Interviewer: The target is a bacterial ABATE domain-containing protein: MNRTAKPPGGTLLVAPRRDLCLDFANTVSYRGGDPQESLHDFGELVRWCAANALLTADGCERALRWSDQHPEQAAAVFADAIAIREASYRIFFAIAARRVAEPRAVAVVNRALAAAPARRLLVRGNKGFGWQIDRDGFSAPALLAPVLWSAGDLMVSPDTIRLRHCSNQLCLWLFLDDSKNGSRRWCSMQACGNRAKAHRHYLRTRTA

The starting nanobody, numbered sequentially along its chain, is: EVQLVESGGGLVQAGGSLRLSCVASGIIIDGYPIAWYRQPPGNERDWVATIYNKLKIYADSVKGRFTVSRDNAKNTLYLQMNSLEPEDTATYYCWDYDDAIWGQGTLVTVSS

Backbone model:
Amino acid sequence: MNRTAKPPGGTLLVAPRRDLCLDFANTVSYRGGDPQESLHDFGELVRWCAANALLTADGCERALRWSDQHPEQAAAVFADAIAIREASYRIFFAIAARRVAEPRAVAVVNRALAAAPARRLLVRGNKGFGWQIDRDGFSAPALLAPVLWSAGDLMVSPDTIRLRHCSNQLCLWLFLDDSKNGSRRWCSMQACGNRAKAHRHYLRTRTA
Amino acid sequence: EVQLVESGGGLVQAGGSLRLSCVASGIIIDGYPIAWYRQPPGNERDWVATIYNKLKIYADSVKGRFTVSRDNAKNTLYLQMNSLEPEDTATYYCWDYDDAIWGQGTLVTVSS
Repeated sequence: MNRTAKPPGGTLLVAPRRDLCLDFANTVSYRGGDPQESLHDFGELVRWCAANALLTADGCERALRWSDQHPEQAAAVFADAIAIREASYRIFFAIAARRVAEPRAVAVVNRALAAAPARRLLVRGNKGFGWQIDRDGFSAPALLAPVLWSAGDLMVSPDTIRLRHCSNQLCLWLFLDDSKNGSRRWCSMQACGNRAKAHRHYLRTRTA
Repeated sequence: EVQLVESGGGLVQAGGSLRLSCVASGIIIDGYPIAWYRQPPGNERDWVATIYNKLKIYADSVKGRFTVSRDNAKNTLYLQMNSLEPEDTATYYCWDYDDAIWGQGTLVTVSS
């Protein structure tokens, strides 16, 4: 078969970041408090995918048209994606807390990887080599393949020693600690670090 | 040893209501996504609804008529089915995404 033409929307070149899987898990914020959901339907999921270069703009438009034509299937795919996200979060949170990940959550990711497009074809693009994705539709494993690859790559990597959750117990955001001495305790100093320091100071002055 | 046991099915006239239950054992459903599916006679299983914490997602064919909920103290998932139509006739299953297991199902028959 001739493979020189790029198929619309279902095939693209990717080189996922090692922390892409954490970005997906973090589409819920404030998990320790009143969790805030960022993805409420299939449309928001595919737009998130496009914003993270998991779909081209044309691929995103094709997915949205498909969902208009097949709304029950699209909603079921979205539910599957949520289940993959939540299993992924439980794995990464356990690793960040230095605990053993739940075998059941790992099984979810493994089943999704088995159903996802495989990394089979390296293609040179403008920014170096990437993986060509050959998708056969809009299943959750197909949409999330680079996220799942990122999760597998992270989990087998020594970089897990840098995996943290935010020390703000209301936040619990996942991140890779990029500090030189492994001392980062919050998802960002501007959001949680400064708030946590101010809150502890306030409590000490109020209860003293 | 993980089990899901559905109950509450039966025969009901169109326009009527039923509440299905799914009691889980060997797992805790609090904080985990869990779903209802249904299998109409002679057809494949269709997704009906999923619940995860406060997020409730429904198939378009059941929105406004069905409500998914759970009682974490009883480790039980519910499906409240109102304004039932003959097209809702199916065996209803609960589904645990983490273990990839089904319950045995409960039959709902909606007569015209």

Designer: All structures and binding effects here are computed predictions, not experimental measurements.

Interviewer: The first variant combines p.Thr50Trp in CDR2 with p.Tyr97Lys in CDR3. What do the original residues touch?

Designer: Thr50 rests against target Ala79, while Tyr97 meets target Ala83 and hydrogen-bonds through backbone to Arg111. The pair is predicted to be severely damaging, with no reliable binding arrangement. Extra bulk or charge may fit poorly against these helical alanines. The starting design remains the current lead.

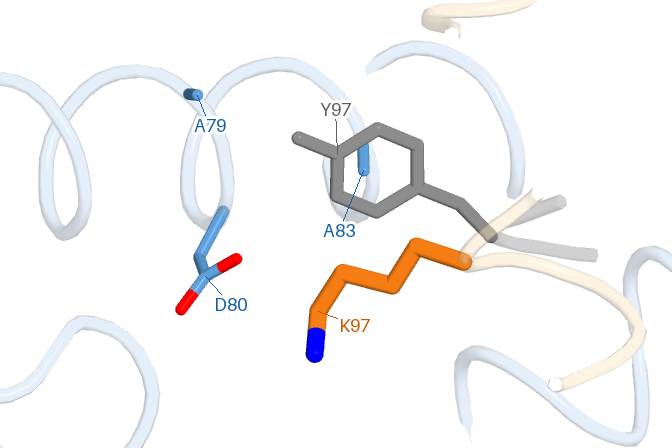
Replacement p.Tyr97Lys near target Ala79, Asp80 and Ala83, with the old side chain gray, the new orange and target residues blue. The close-ups each come from a single predicted structure, whose polar contacts are dashed; the text follows the consensus of the predictions, so the two can differ.

Interviewer: What about p.Ile34Met in CDR1 with p.Lys54Arg in CDR2?

Designer: Ile34 has no lasting target contact, and Lys54 forms a salt bridge with target Asp34. This variant is expected to be a stronger binder, so both replacements enter the current lead. Met34 stays off the target, and Arg54 only grazes target Pro35. Elsewhere, target Arg104 gains a salt bridge with binder Asp96 and packing from Tyr32 and Asp98, though binder Asp60 and Asp99 lose some packing. That rearrangement may explain the gain, but neither replacement can be credited alone.

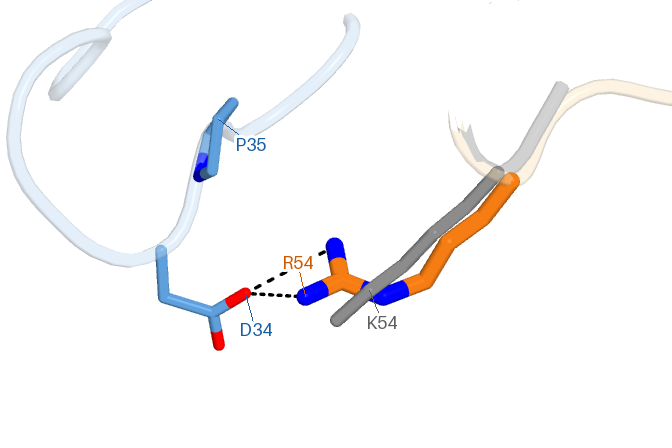
Replacement p.Lys54Arg near target Asp34 and Pro35.

Interviewer: And p.Tyr32Trp in CDR1 with p.Ala100Tyr in CDR3?

Designer: Tyr32 lies against target Arg90 and Arg104 and hydrogen-bonds to Glu102; Ala100 touches target Arg111. A much weaker binder is expected, and no convincing complex emerges. Either larger ring could crowd the interface.

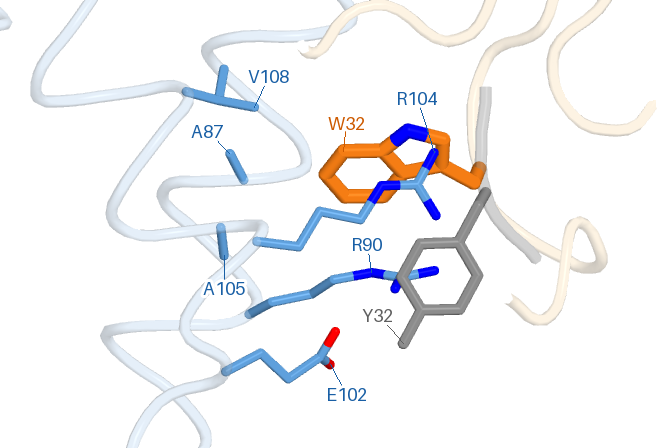
Replacement p.Tyr32Trp near target Arg90, Glu102 and Arg104.

Interviewer: How does p.Tyr32Asn fare with p.Asp98Asn?

Designer: Alongside Tyr32, CDR3's Asp98 forms salt bridges with target Arg90 and Arg104, touches Val108 and bonds through backbone to Arg111, although it sits near negatively charged Glu102. The combination is predicted to be highly damaging. Its placement is uncertain, plausibly because the arginines lose both a ring and a countercharge.

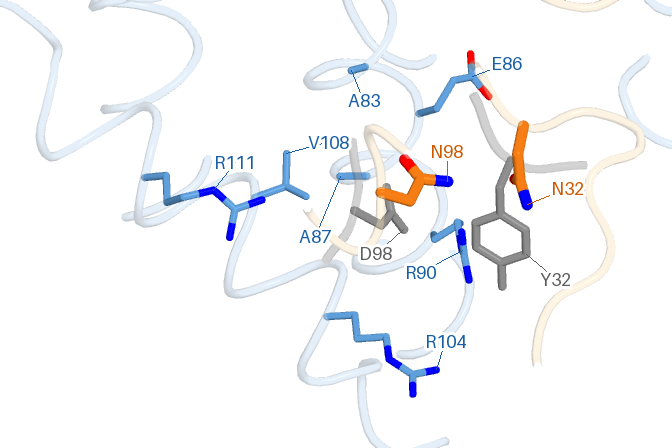
Replacements p.Asp98Asn and p.Tyr32Asn near target Arg90, Arg104 and Val108.

Interviewer: Within CDR3, what happens with p.Tyr97Phe and p.Asp99Asn?

Designer: Tyr97 contacts target Ala83 and Arg111, and Asp99 pairs with target Arg104. This is expected to be a far weaker binder, lacking a dependable docking position. A hydroxyl and a charge disappear together, so either loss could be responsible.

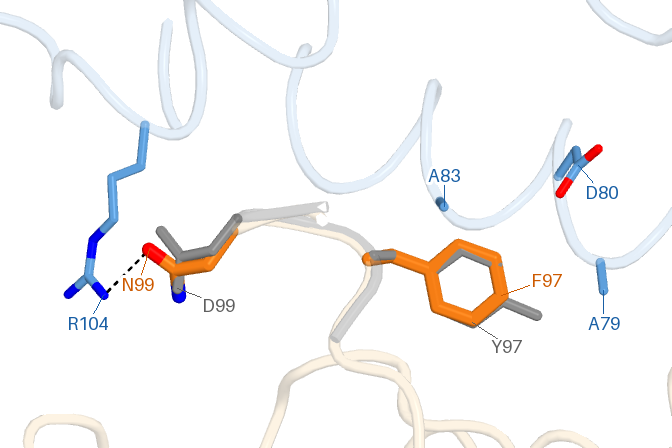
Replacements p.Tyr97Phe and p.Asp99Asn near target Asp80, Ala83 and Arg104.

Interviewer: Consider p.Tyr32Gln with p.Arg54Gly.

Designer: Tyr32 spans target Arg90, Glu102 and Arg104, whereas Arg54 just brushes target Pro35. The variant is expected to be a weaker binder than the current lead. Gln32 only skims Arg104, and Gly54 makes no consistent contact. Losing the ring probably matters, though glycine could also loosen CDR2.

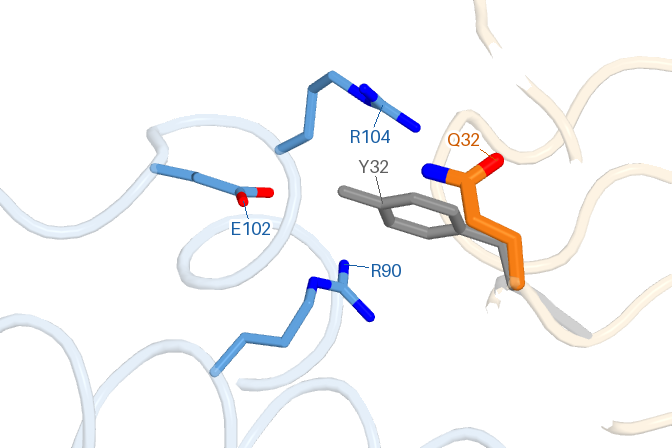
Replacement p.Tyr32Gln near target Arg90, Glu102 and Arg104.

Interviewer: What about p.Ile57Val and p.Ala59Arg in CDR2?

Designer: Ile57 covers target Phe78 and Ala79, and Ala59 touches target Glu72. Together they are predicted to be damaging. Arg59 adds a salt bridge to Glu72 and binder Leu55 reaches Phe78, but Val57 loses Ala79. The new charge pair may be too exposed to offset lost packing.

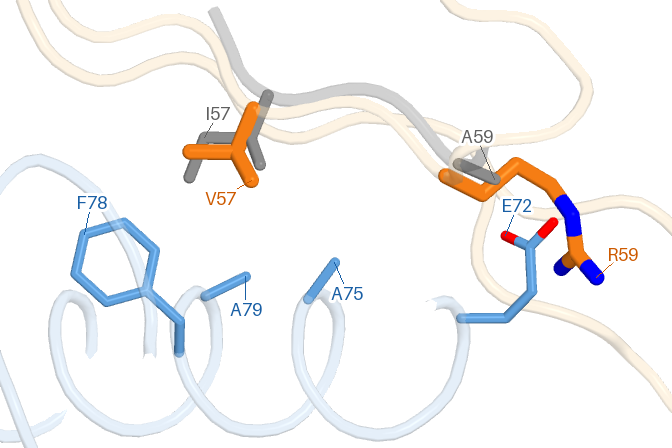
Replacements p.Ile57Val and p.Ala59Arg near target Glu72, Phe78 and Ala79.

Interviewer: And p.Leu55Val alone?

Designer: In the current lead, this CDR2 leucine has no persistent target contact. The replacement is predicted to be advantageous and is carried forward. Val55 also stays clear of the target, so contacts do not explain the gain.

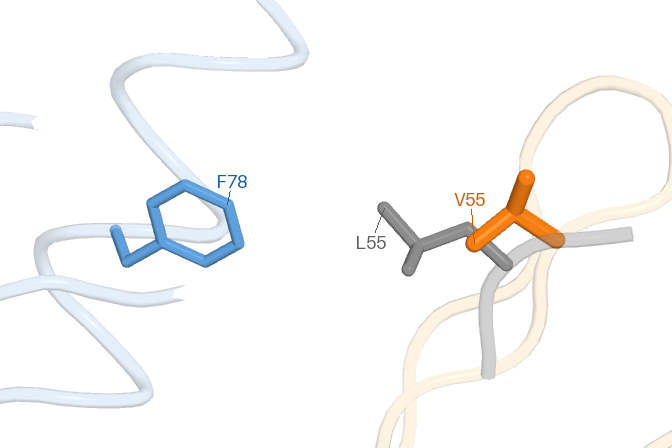
Replacement p.Leu55Val near target Phe78.

Interviewer: What does p.Tyr97Pro do?

Designer: Tyr97 now lies across target Ala79 and Ala83, with its backbone bond to Arg111. Proline is predicted to be very damaging. It keeps Ala83 and Arg111 but loses Ala79, as do binder Thr50 and Ile57. Binder Pro33 shifts from target Ala83 to Glu86, and binder Asp46 approaches like-charged target Glu72. The tyrosine may help seat the whole nanobody.

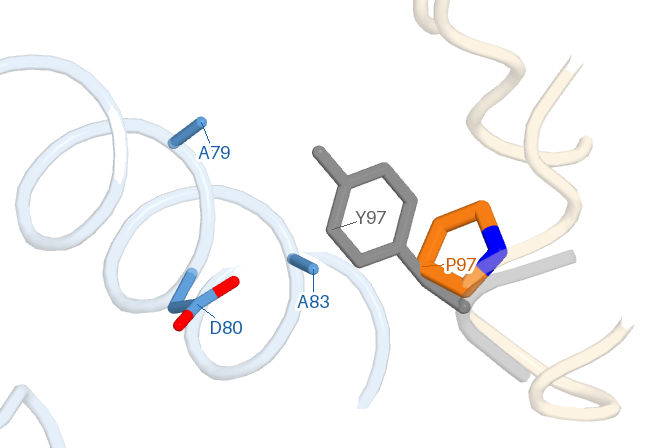
Replacement p.Tyr97Pro near target Ala79, Asp80 and Ala83.

Interviewer: How about p.Ala59Asn?

Designer: Ala59 nestles against target Glu72. With asparagine, a weaker binder is expected. Asn59 hydrogen-bonds to Glu72, but binder framework residues Asp60 and Ser61 lose their bonds to it. A small side chain probably lets that framework segment approach closely.

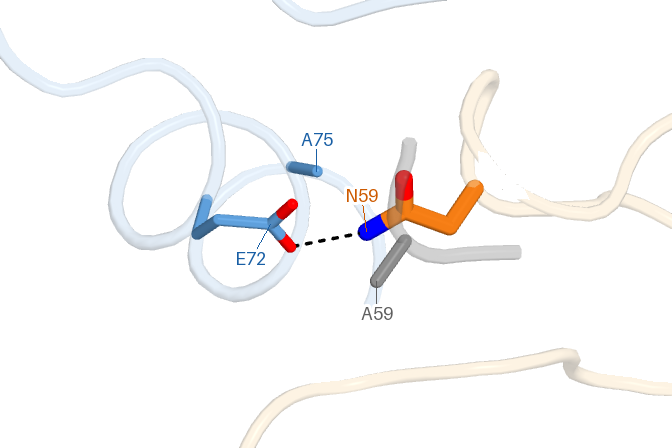
Replacement p.Ala59Asn near target Glu72 and Ala75.

Interviewer: What happens with p.Tyr52Glu in CDR2?

Designer: Tyr52 hydrogen-bonds to Glu37 in a target loop and leans on helical Ile82. Glutamate is predicted to be severely damaging, leaving no trustworthy complex. It removes the ring and may be repelled by target Glu37 and Glu86.

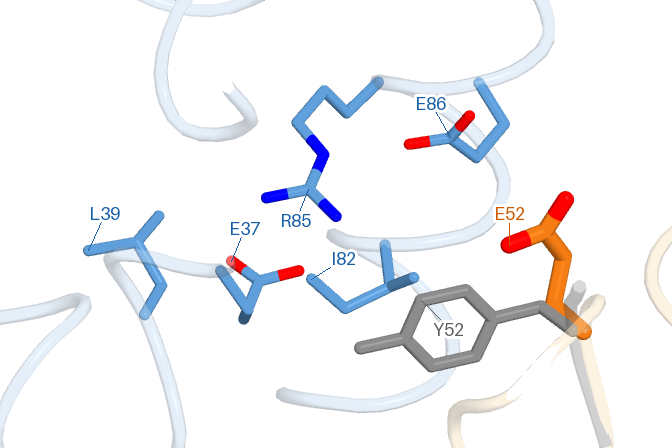
Replacement p.Tyr52Glu near target Glu37, Ile82 and Glu86.

Interviewer: And p.Tyr52Phe?

Designer: Starting from the same tyrosine contacts, this variant is expected to be a much weaker binder. Phe52 retains target Ile82 and touches Glu86, but cannot hydrogen-bond to Glu37. Since only the hydroxyl is removed, that group appears important.

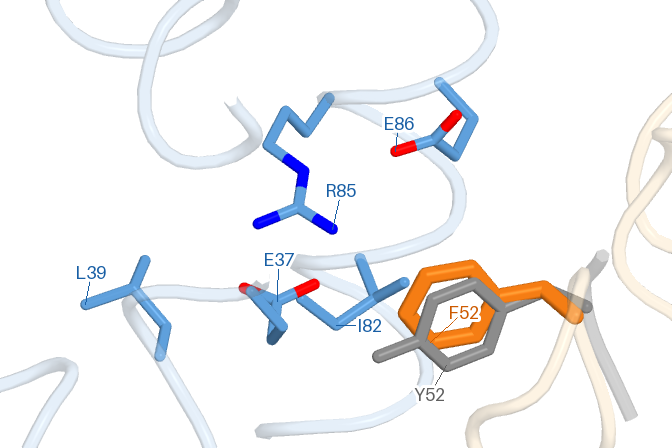
Replacement p.Tyr52Phe near target Glu37, Ile82 and Glu86.

Interviewer: What about p.Asp99Trp?

Designer: Asp99 makes a salt bridge with target Arg104. The replacement is predicted to be strongly damaging. Trp99 lies against Arg104 without balancing its charge, and binder Asp60 loses its backbone bond to target Glu72. Packing seems a poor substitute for charge pairing here.

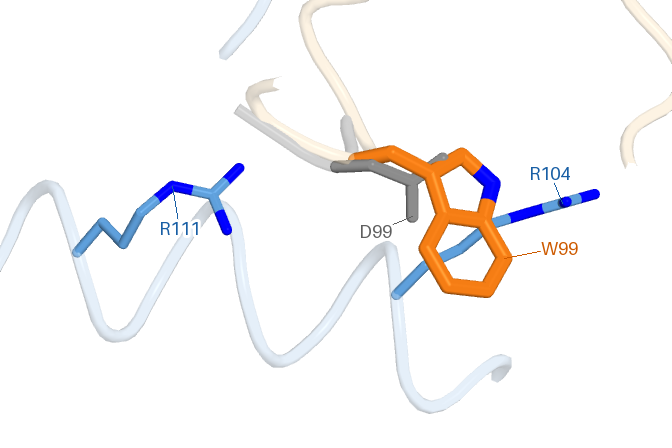
Replacement p.Asp99Trp near target Arg104 and Arg111.

Interviewer: In CDR1, how do p.Tyr32Thr and p.Pro33Asn fare?

Designer: Tyr32 engages target Arg90, Glu102 and Arg104, while Pro33 sits on target Ala83. A far weaker binder is expected. Thr32 merely grazes Arg104, and Asn33 brushes target Ile82, Ala83 and Glu86. Binder Arg54 and Asp98 gain polar contacts, but Thr50, Ala59 and Asp60 lose their holds on the target. Removing both rings may unsettle the loop and shift the nanobody.

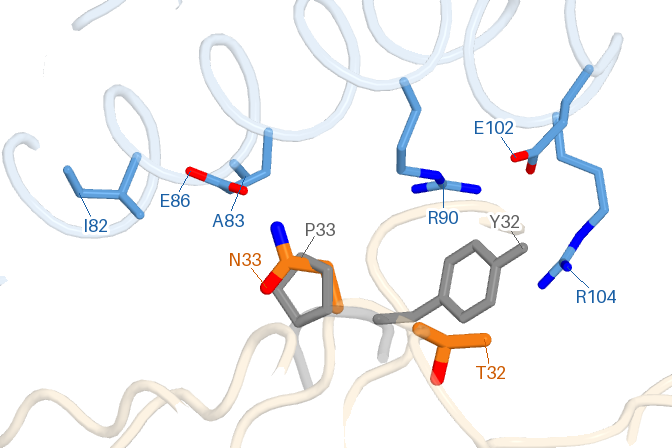
Replacements p.Tyr32Thr and p.Pro33Asn near target Ala83, Arg90 and Arg104.

Interviewer: Suppose p.Tyr97Phe is paired with p.Asp98Asn.

Designer: Tyr97 covers target Ala79 and Ala83, and Asp98 pairs with target Arg90 while touching Arg104 and Val108. Both bond through backbone to Arg111. The combination is predicted to be very damaging, and no credible arrangement is found. Neutralizing Asp98 is a plausible cause, but the missing hydroxyl could contribute.

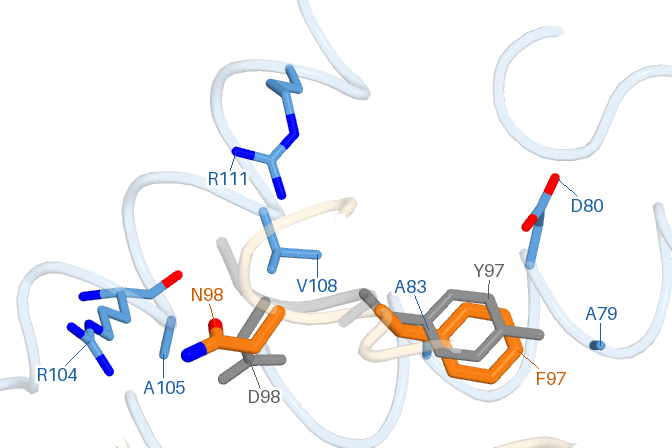
Replacements p.Tyr97Phe and p.Asp98Asn near target Ala83, Arg104 and Arg111.

Interviewer: And p.Tyr97Trp?

Designer: Tyr97 again starts against target Ala79, Ala83 and Arg111. Tryptophan is expected to give a much weaker binder. It keeps those contacts and adds a hydrogen bond to target Asp80, while binder Val55 reaches target Glu37. However, binder Tyr32, Thr50 and Ala59 lose packing, and Asp46 nears target Glu72. As with proline, changing the shape here seems to disturb the wider fit.

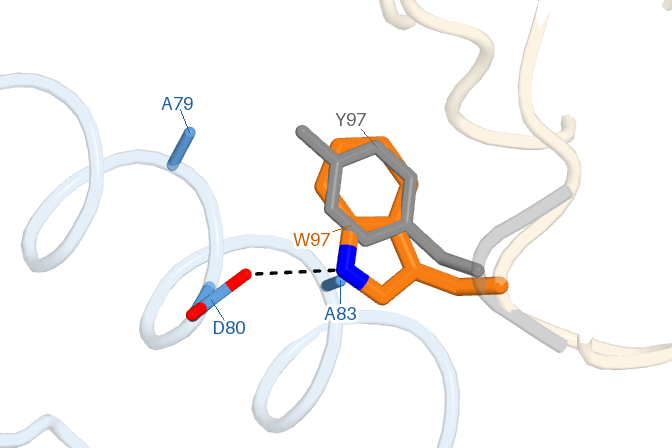
Replacement p.Tyr97Trp near target Ala79, Asp80 and Ala83.

Interviewer: What does p.Tyr52Asn do?

Designer: Tyr52 links target Glu37 and Ile82. Asparagine is predicted to be highly damaging. It touches target Ile82 and Glu86 but misses Glu37, and binder Asp60 loses its bond to target Glu72. Although polar, it is probably too short to replace tyrosine's hydrogen bond.

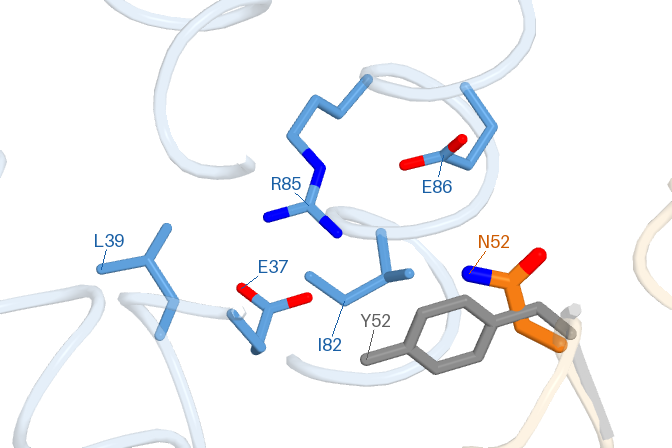
Replacement p.Tyr52Asn near target Glu37, Ile82 and Glu86.

Interviewer: Which design comes out best overall?

Designer: The one carrying p.Ile34Met, p.Lys54Arg and p.Leu55Val. It has a confidently modelled interface and is expected to be a much stronger binder than the starting design.

Its sequence is: EVQLVESGGGLVQAGGSLRLSCVASGIIIDGYPMAWYRQPPGNERDWVATIYNRVKIYADSVKGRFTVSRDNAKNTLYLQMNSLEPEDTATYYCWDYDDAIWGQGTLVTVSS

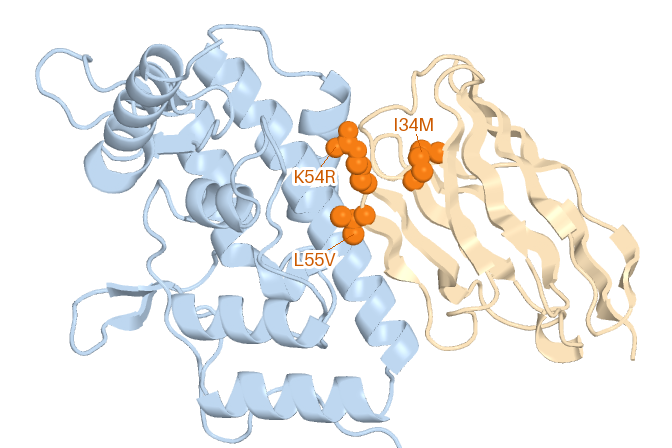
The whole final complex, with the target pale blue, the binder pale orange and side chains differing from the start as orange spheres.

Interviewer: What does this target want from a binder?

Designer: The predictions favor close packing along the target's alanine-rich helix, supplied by binder Pro33, Trp47, Thr50, Ile57 and Tyr97. They favor tyrosine at binder position 52, reaching target Glu37, and at 97, where both proline and tryptophan fit poorly. Tyr32 also looks valuable, although it is only ever replaced alongside another residue.

Target Arg90 and Arg104 suit the acidic binder residues Asp96, Asp98 and Asp99. A small residue at binder position 59 appears to let Asp60 and Ser61 bond to target Glu72.

The predicted gains come from positions with little direct contact in the final complex. The predictions argue against removing CDR3's negative charges, resizing the interface tyrosines, or adding a polar contact at the expense of the surrounding fit.